Swapping interface residues on an antibody Fv against a molybdopterin synthase sulfur carrier

The starting design was an antibody Fv modelled with both chains resting on the molybdopterin synthase sulfur carrier subunit from Chloroflexota. Every verdict on binding here came from a prediction, and the structures too were computed rather than measured.

Target sequence: MTTVHVRLYAGLQDMIGARDIDMDLPAGATVARLREQLGQQYPVVQAFLPVLVCAVDEEYVPNEHVLREGDRVALIPPVSGGR

Starting design: VH: EVQLVQSGAEVKKPGASVKVSCKASGYTFTDYDMYWVRQAPGQGLEWIGEILISLGLTNFNEKFKSRATLTVDTSTSTAYLELSSLRSEDTAVYYCARTNGPTYWGQGTLVTVSS VL: DIQMTQSPSSLSASVGDRVTITCKASQNIYIFLAWFQQKPGKAPKGLIYSATKLQSGVPSRFSGSGSGTDFTLTISSLQPEDFATYYCQQSLIYPYTFGQGTKVEIK

The two are predicted to dock like this:
Amino acid sequence: MTTVHVRLYAGLQDMIGARDIDMDLPAGATVARLREQLGQQYPVVQAFLPVLVCAVDEEYVPNEHVLREGDRVALIPPVSGGR
Amino acid sequence: EVQLVQSGAEVKKPGASVKVSCKASGYTFTDYDMYWVRQAPGQGLEWIGEILISLGLTNFNEKFKSRATLTVDTSTSTAYLELSSLRSEDTAVYYCARTNGPTYWGQGTLVTVSS
Amino acid sequence: DIQMTQSPSSLSASVGDRVTITCKASQNIYIFLAWFQQKPGKAPKGLIYSATKLQSGVPSRFSGSGSGTDFTLTISSLQPEDFATYYCQQSLIYPYTFGQGTKVEIK
Repeated sequence: MTTVHVRLYAGLQDMIGARDIDMDLPAGATVARLREQLGQQYPVVQAFLPVLVCAVDEEYVPNEHVLREGDRVALIPPVSGGR
Repeated sequence: EVQLVQSGAEVKKPGASVKVSCKASGYTFTDYDMYWVRQAPGQGLEWIGEILISLGLTNFNEKFKSRATLTVDTSTSTAYLELSSLRSEDTAVYYCARTNGPTYWGQGTLVTVSS
Repeated sequence: DIQMTQSPSSLSASVGDRVTITCKASQNIYIFLAWFQQKPGKAPKGLIYSATKLQSGVPSRFSGSGSGTDFTLTISSLQPEDFATYYCQQSLIYPYTFGQGTKVEIK
């Protein structure tokens, strides 16, 4: 099991009722698994979680990024579409 | 109580730079984020950009991206906006605002750009 | 970019009136909507966040409703101190964007 610290931004805080949550994930879990598990745990946010981008350790990361014990993860607003 | 106190009014010539400070108090500075907005005389609110303080990430309105820099000094709980290559159209009141939670605004900083 | 359109642009009302202001987003912003009040020469003041939640210290005559693309700010009984300009703002997608404002004036 891998525990990560998730910082919730903007309206996510109000929909979930917390600014920060800890999540226990299977070892080797990716950001994609984090989104899925968060949506299962908080159905109210499930539909828009894919819209948000993920940052770990001050860098934007893709869904395929493997999470490590104690990672600080943020779900933040995306940038508006193309140029 | 949450307070954001901004630096004083500035008068600049075209082509110069300005750096506006925003000192926060009454909360844990790194628990929240900060965005900047300006308001030209008689106009609405225009979003400039945001700094995600604990992450060190910034995002800008494309209009300002080439000229604006957002920084923080966590030791003094102070955020900064620097805007370069000023022109008369940049004359406005500049506001900082705490985000990622209930929004609180600084008192505003008038920047006047004139030859 | 998400365009935010407020209506009306201005209105005249009397103390005690019920006032409603609408804000429409050009795409679904779920509940990522805030309302601000601004008096002449003053900084904006937060009223409502997350579409419906009253910010601390804001009188209960203010309320927000809506989700998705259509949002409403309501003042149930207008007071003298409520004559101001009101702005909505979305916070789902960068750049964040404001409505053009609604000026509430004394009739």

Binder residues carry H: or L: for the heavy or light chain, numbered sequentially along each, and residues without a prefix belong to the target. The heavy chain lay over Y9, R19, E58 and Y60. On the light chain, CDR-L1 covered M15 and F48, the CDR-L2 region met D14, and CDR-L3 ran along the loop from P77 to S80.

The first step combined H:Y32W, H:S54N and H:L57E and gave a poorer predicted binder, so the starting design stayed. H:Y32 had leaned on R19, H:S54 had grazed R7, Y9 and E58, and H:L57 had rested against E58 and Y60. A glutamate beside E58 may have been repelled, but the variant could not be placed reliably and no one swap could be blamed.

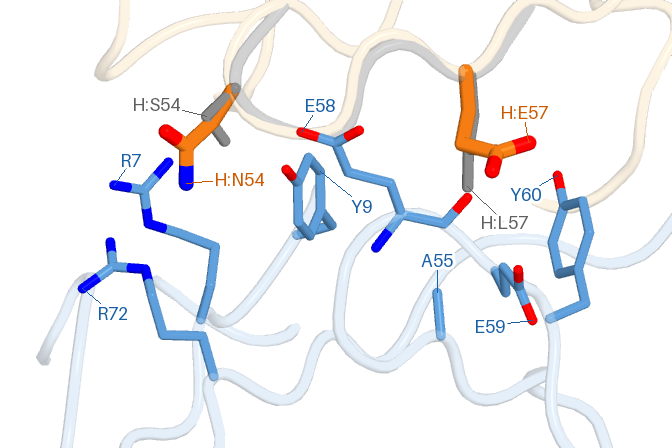
H:L57E and H:S54N laid onto the earlier pose near R7, Y9, E58 and Y60, with old side chains gray, new ones orange and target residues blue. In every panel, a dashed line is a polar contact in that particular model; the text counts only contacts that most of the models share.

Next came H:G101D in CDR-H3, a better predicted binder that became the current lead. The glycine had brushed Q13 and R19, and the aspartate only brushed A10 and G11. Elsewhere L:F32 gained contact with M15 while H:N100 lost its packing against Y9. These small shifts did not clearly explain the gain.

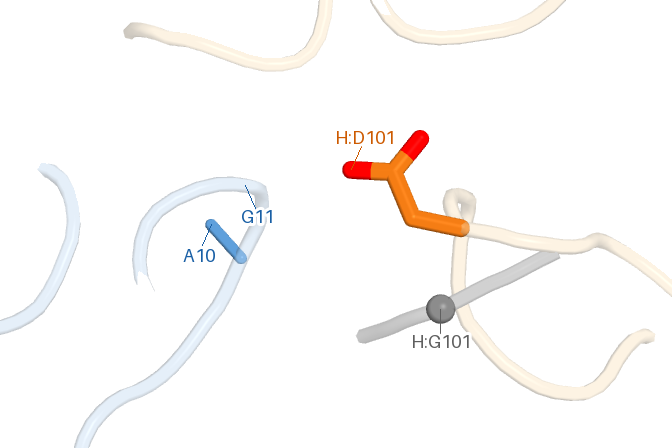
H:G101D beside A10 and G11, with the old binder laid onto the new pose.

Pairing H:D31W with L:Y94H made a far poorer predicted binder, and both were dropped. H:D31 had lain against R19, while L:Y94 had covered P77, P78 and V79 and paired its backbone with P78 and S80. Either site could have suffered, as no dependable pose emerged.

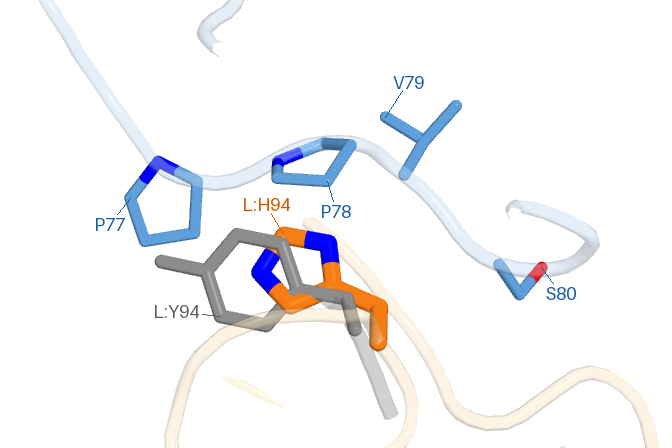
L:Y94H alongside P77, P78, V79 and S80.

With H:L52Y alone, the design was a far poorer predicted binder and was set aside. This CDR-H2 leucine had fitted against Y9 and I76. The tyrosine's placement was uncertain, but a larger, rigid ring with a polar tip plausibly did not fit there.

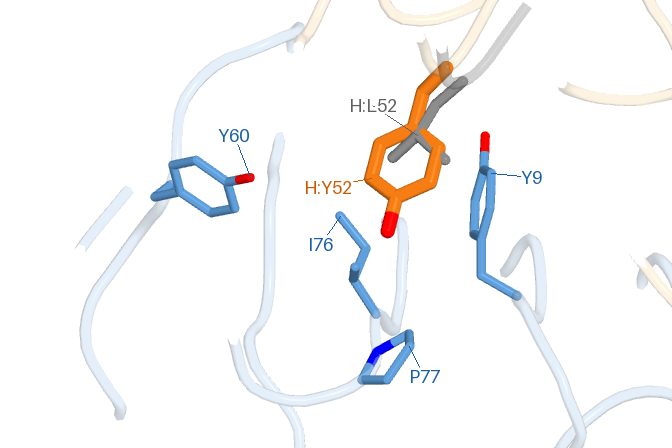
H:L52Y among Y9, Y60, I76 and P77.

The following step brought H:L57F, H:D101N and L:S50N, producing a better predicted binder, and all three were kept. H:L57 had been touching E58, whereas the broader phenylalanine also reached Y60 and I76. H:N101 shed a charge and remained in light contact around A10 and G11. L:N50 exchanged the serine's hydrogen bond to D14 for one to the G11 backbone, and elsewhere H:D33 gained a salt bridge to R19. This step alone could not divide the credit.

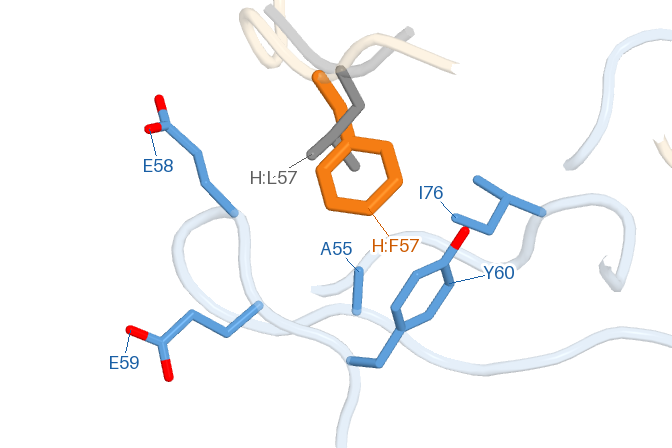
H:L57F near A55, E58, Y60 and I76.

Swapping L:Y96M in CDR-L3 yielded a far poorer predicted binder, leaving the lead unchanged. The tyrosine had sat against P77, while methionine found no lasting contact, and the H:D33 salt bridge to R19 also went. Aromatic rings stack well on proline, which a flexible chain probably could not imitate.

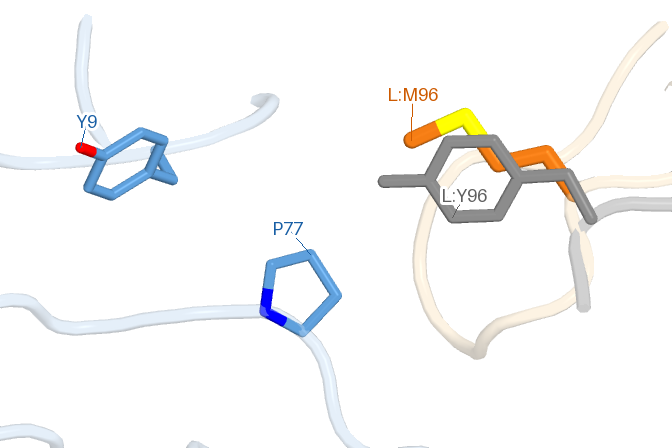
L:Y96M near Y9 and P77.

H:F57L, H:N100I and L:N50S together were a far poorer predicted binder and were discarded. H:I100 pressed more closely on A10 than the asparagine had, but H:L57 no longer reached I76, and H-bonding at L:S50 moved from G11 back to D14. L:S91 also lost a hydrogen bond to Y9. The isoleucine's own effect could not be separated from the reversions.

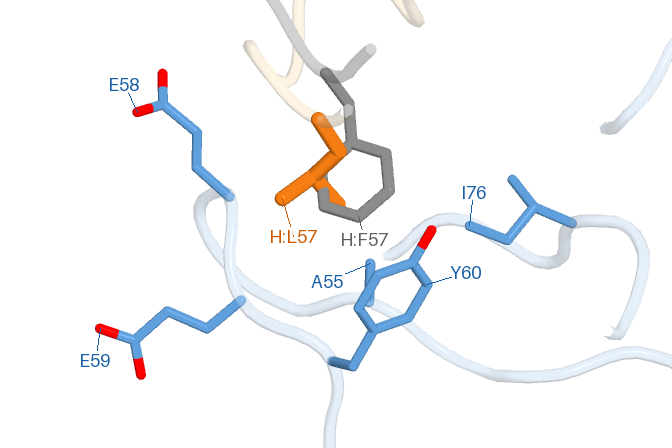
H:F57L near A55, E58, Y60 and I76.

The pair L:Y30H and L:Y49F gave a better predicted binder and became the current lead. In CDR-L1, the smaller L:H30 kept F48 but let go of V51. In the framework, L:F49 still lay against D14, without the tyrosine's hydrogen bond. L:I31 newly met F48, which may have helped, though the contacts offered no clear explanation.

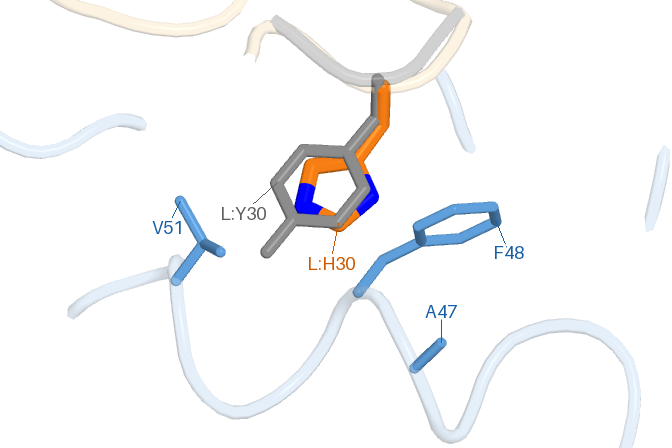
L:Y30H next to A47, F48 and V51.

On its own, L:N50S made a far poorer predicted binder, so the asparagine stayed. Once again the hydrogen bond to the G11 backbone gave way to one with D14, and heavy-chain contacts around R19 rearranged. This isolated the value of L:N50, whose longer amide presumably reached a backbone partner that serine could not.

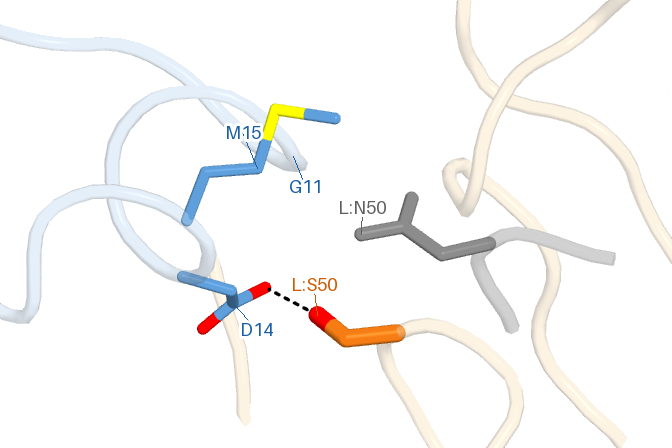
L:N50S beside G11, D14 and M15.

Combining H:D31W, H:N100E and L:S91F resulted in a far poorer predicted binder, and none was kept. The backbones of H:D31 and L:S91 had bonded to R19 and Y9 respectively, and H:N100 had rested on A10. Extra bulk or charge so close to the target may have been hard to accommodate, but there was no trustworthy pose to check.

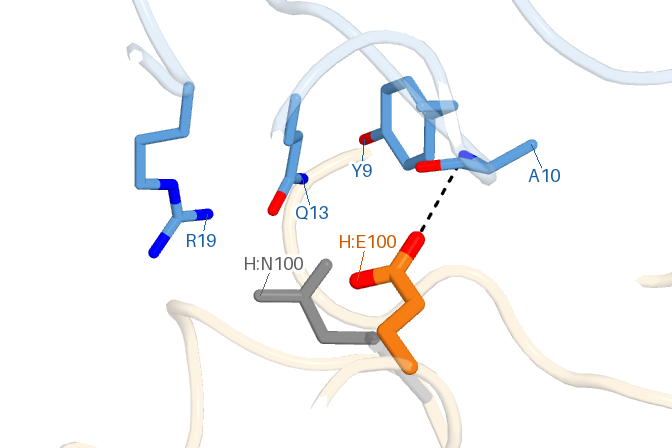
H:N100E near Y9, A10, Q13 and R19.

Then came H:N101Y, L:H30L and L:N50S, a far poorer predicted binder that did not replace the lead. H:Y101 reached D14 where the asparagine had skimmed A10 and G11, and L:L30 held F48 as histidine had. L:S50 lost the G11 bond and scarcely met D14. Since that swap had been costly alone, it could have accounted for the drop.

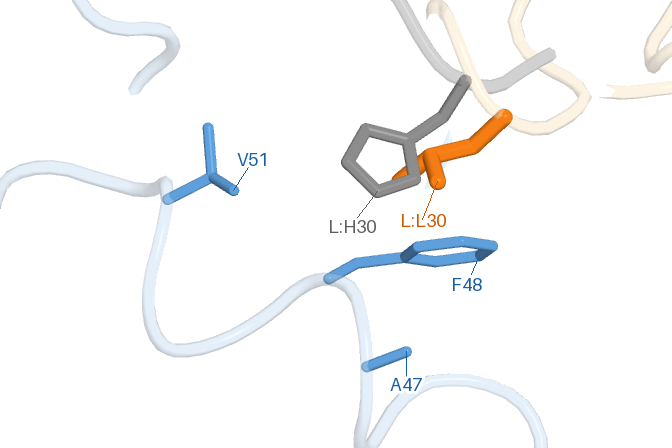
L:H30L next to A47, F48 and V51.

With L:F32I and L:Y94R, the design became a far poorer predicted binder and was dropped. L:F32 had nestled among Y9, G11, L12, M15 and F48, of which isoleucine retained only G11 and M15. L:R94 preserved the backbone pairing and bonded to the P77 backbone, but lost the ring's packing against P77 and P78. The pose shifted, plausibly because aromatic surface had gone from both sites.

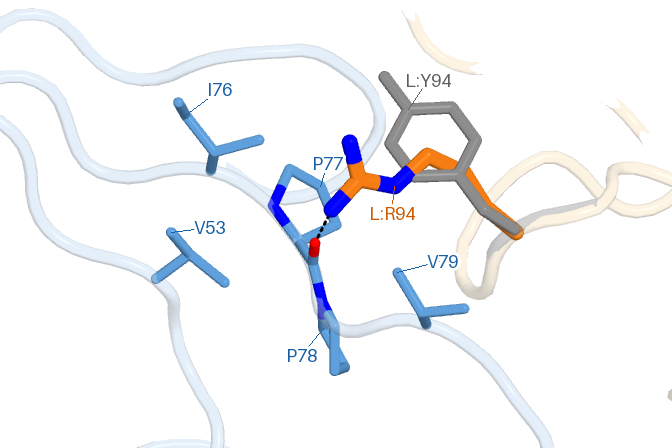
L:Y94R near I76, P77, P78 and V79, with the old binder laid onto the new pose.

The single swap L:L92N gave a far poorer predicted binder and was not kept. This CDR-L3 leucine had covered Y9 and V51. Asparagine is similar in size but polar, so losing hydrophobic contact was the likely cause, although the variant's pose was unresolved.

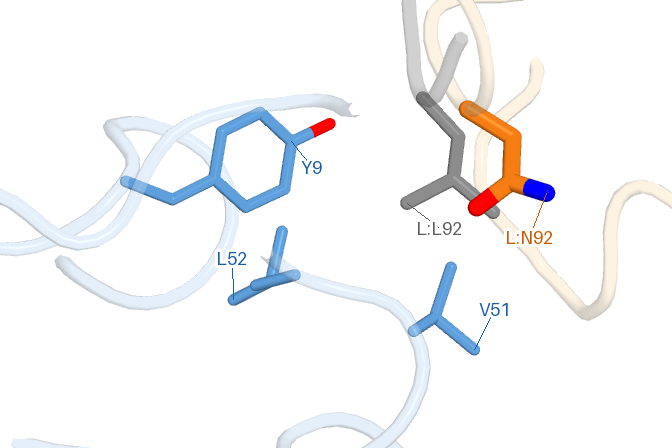
L:L92N laid onto the earlier pose near Y9, V51 and L52.

In CDR-H2, H:S54D produced a better predicted binder, which took over as the current lead. Serine had hydrogen-bonded to R7, while aspartate lay against both R7 and R19 and formed salt bridges with them. H:D33 gained a bridge to R7 as well. Attraction to the arginines apparently outweighed having the negative D20 nearby.

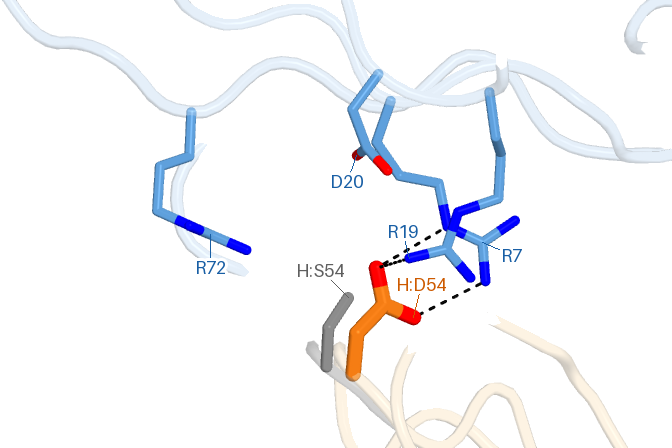
H:S54D among R7, R19, D20 and R72.

L:Y94I by itself was a far poorer predicted binder, so the tyrosine remained. It had lain on P77 and V79 with its backbone bonded to P78 and S80, and the variant could not be positioned with confidence. Being hydrophobic was seemingly not enough here, and the tyrosine's shape probably mattered.

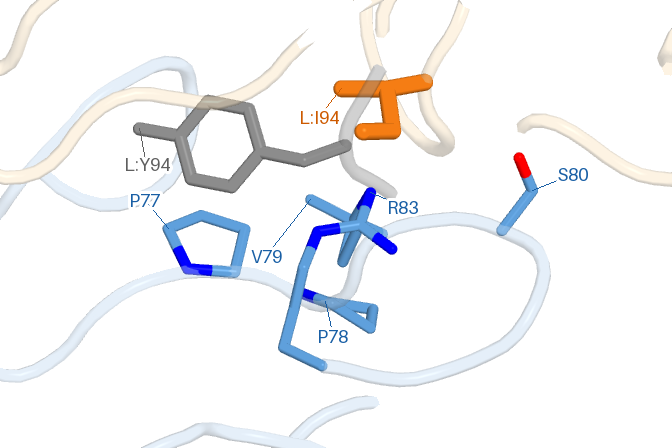
L:Y94I alongside P77, P78, V79 and S80.

A step with H:T30N, H:D33E and L:I93M returned a far poorer predicted binder, and the lead held. H:N30 lost the backbone bond to R19 and only grazed R7. The longer H:E33 met Y9 and bridged to R19 instead of R7, while L:M93 added P78 to the existing S80 contact. H:D54 lost its own bridge to R19, so the acids may have competed, though no swap was isolated.

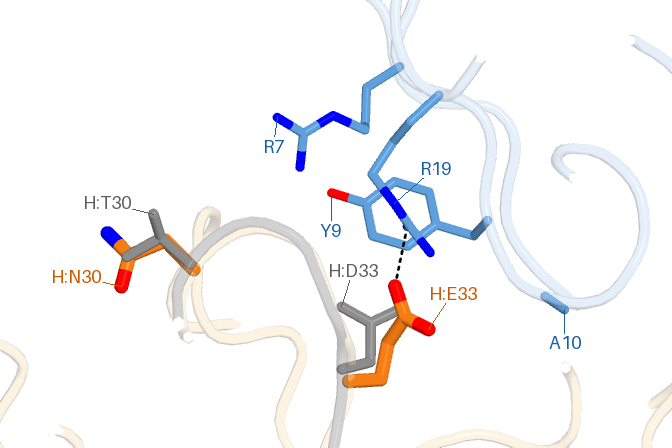
H:D33E and H:T30N near R7, Y9, A10 and R19.

H:D54Y led to a far poorer predicted binder, and the aspartate was retained. Tyrosine rested against R7 and R72 and made a backbone hydrogen bond to R72, but the salt bridges to R7 and R19 were gone, as was the one from H:D33 to R7. Together with the serine comparison, this suggested that charge mattered more than bulk.

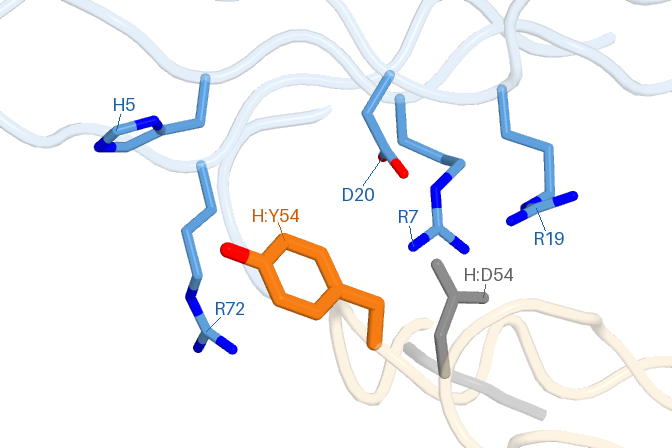
H:D54Y among R7, R19, D20 and R72.

Together, L:F32P, L:F49W and L:Y94A made a far poorer predicted binder and were discarded. L:P32 kept G11 and M15 but lost Y9, L12 and F48, and L:W49 hardly reached D14 despite its size. L:A94 held V79 and S80 but gave up P77 and the backbone bond to P78. The pose moved, as it had when L:F32 and L:Y94 were previously replaced together.

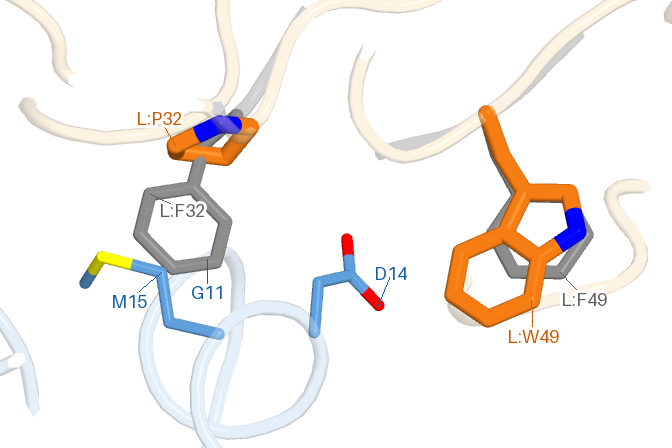
L:F32P and L:F49W near G11, D14 and M15, with the old binder laid onto the new pose.

The best design overall was the lead reached with H:S54D, which also carried H:L57F, H:G101N, L:Y30H, L:Y49F and L:S50N. It was a far better predicted binder than the start, with a confidently modelled interface.

Final design: VH: EVQLVQSGAEVKKPGASVKVSCKASGYTFTDYDMYWVRQAPGQGLEWIGEILIDLGFTNFNEKFKSRATLTVDTSTSTAYLELSSLRSEDTAVYYCARTNNPTYWGQGTLVTVSS VL: DIQMTQSPSSLSASVGDRVTITCKASQNIHIFLAWFQQKPGKAPKGLIFNATKLQSGVPSRFSGSGSGTDFTLTISSLQPEDFATYYCQQSLIYPYTFGQGTKVEIK

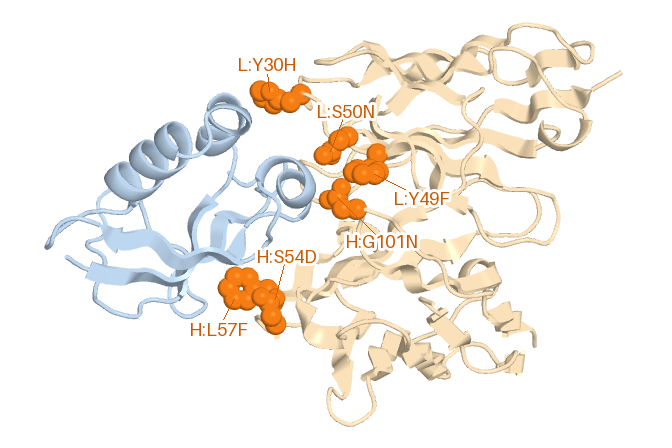
The whole final complex, with the target pale blue, the binder pale orange and side chains that differ from the start as orange spheres.

For this target, the predictions favored short acids at H:D54 and probably H:D33, facing the basic patch of R7 and R19, and an amide at L:N50 to reach the G11 backbone. They favored tyrosines at L:Y94 and L:Y96 against P77, with backbone pairing to P78 and S80, and leucines at H:L52 and L:L92 near Y9. Aromatic rings at L:F32, among Y9, M15 and F48, and at H:F57, over Y60 and I76, also looked useful, although that evidence came only from combined swaps. The changes to avoid, by the same predictions, were enlarging H:L52 to tyrosine, making L:L92 polar, shortening L:N50 to serine, removing the charge at H:D54, and taking the rings away from the target's proline-containing loop.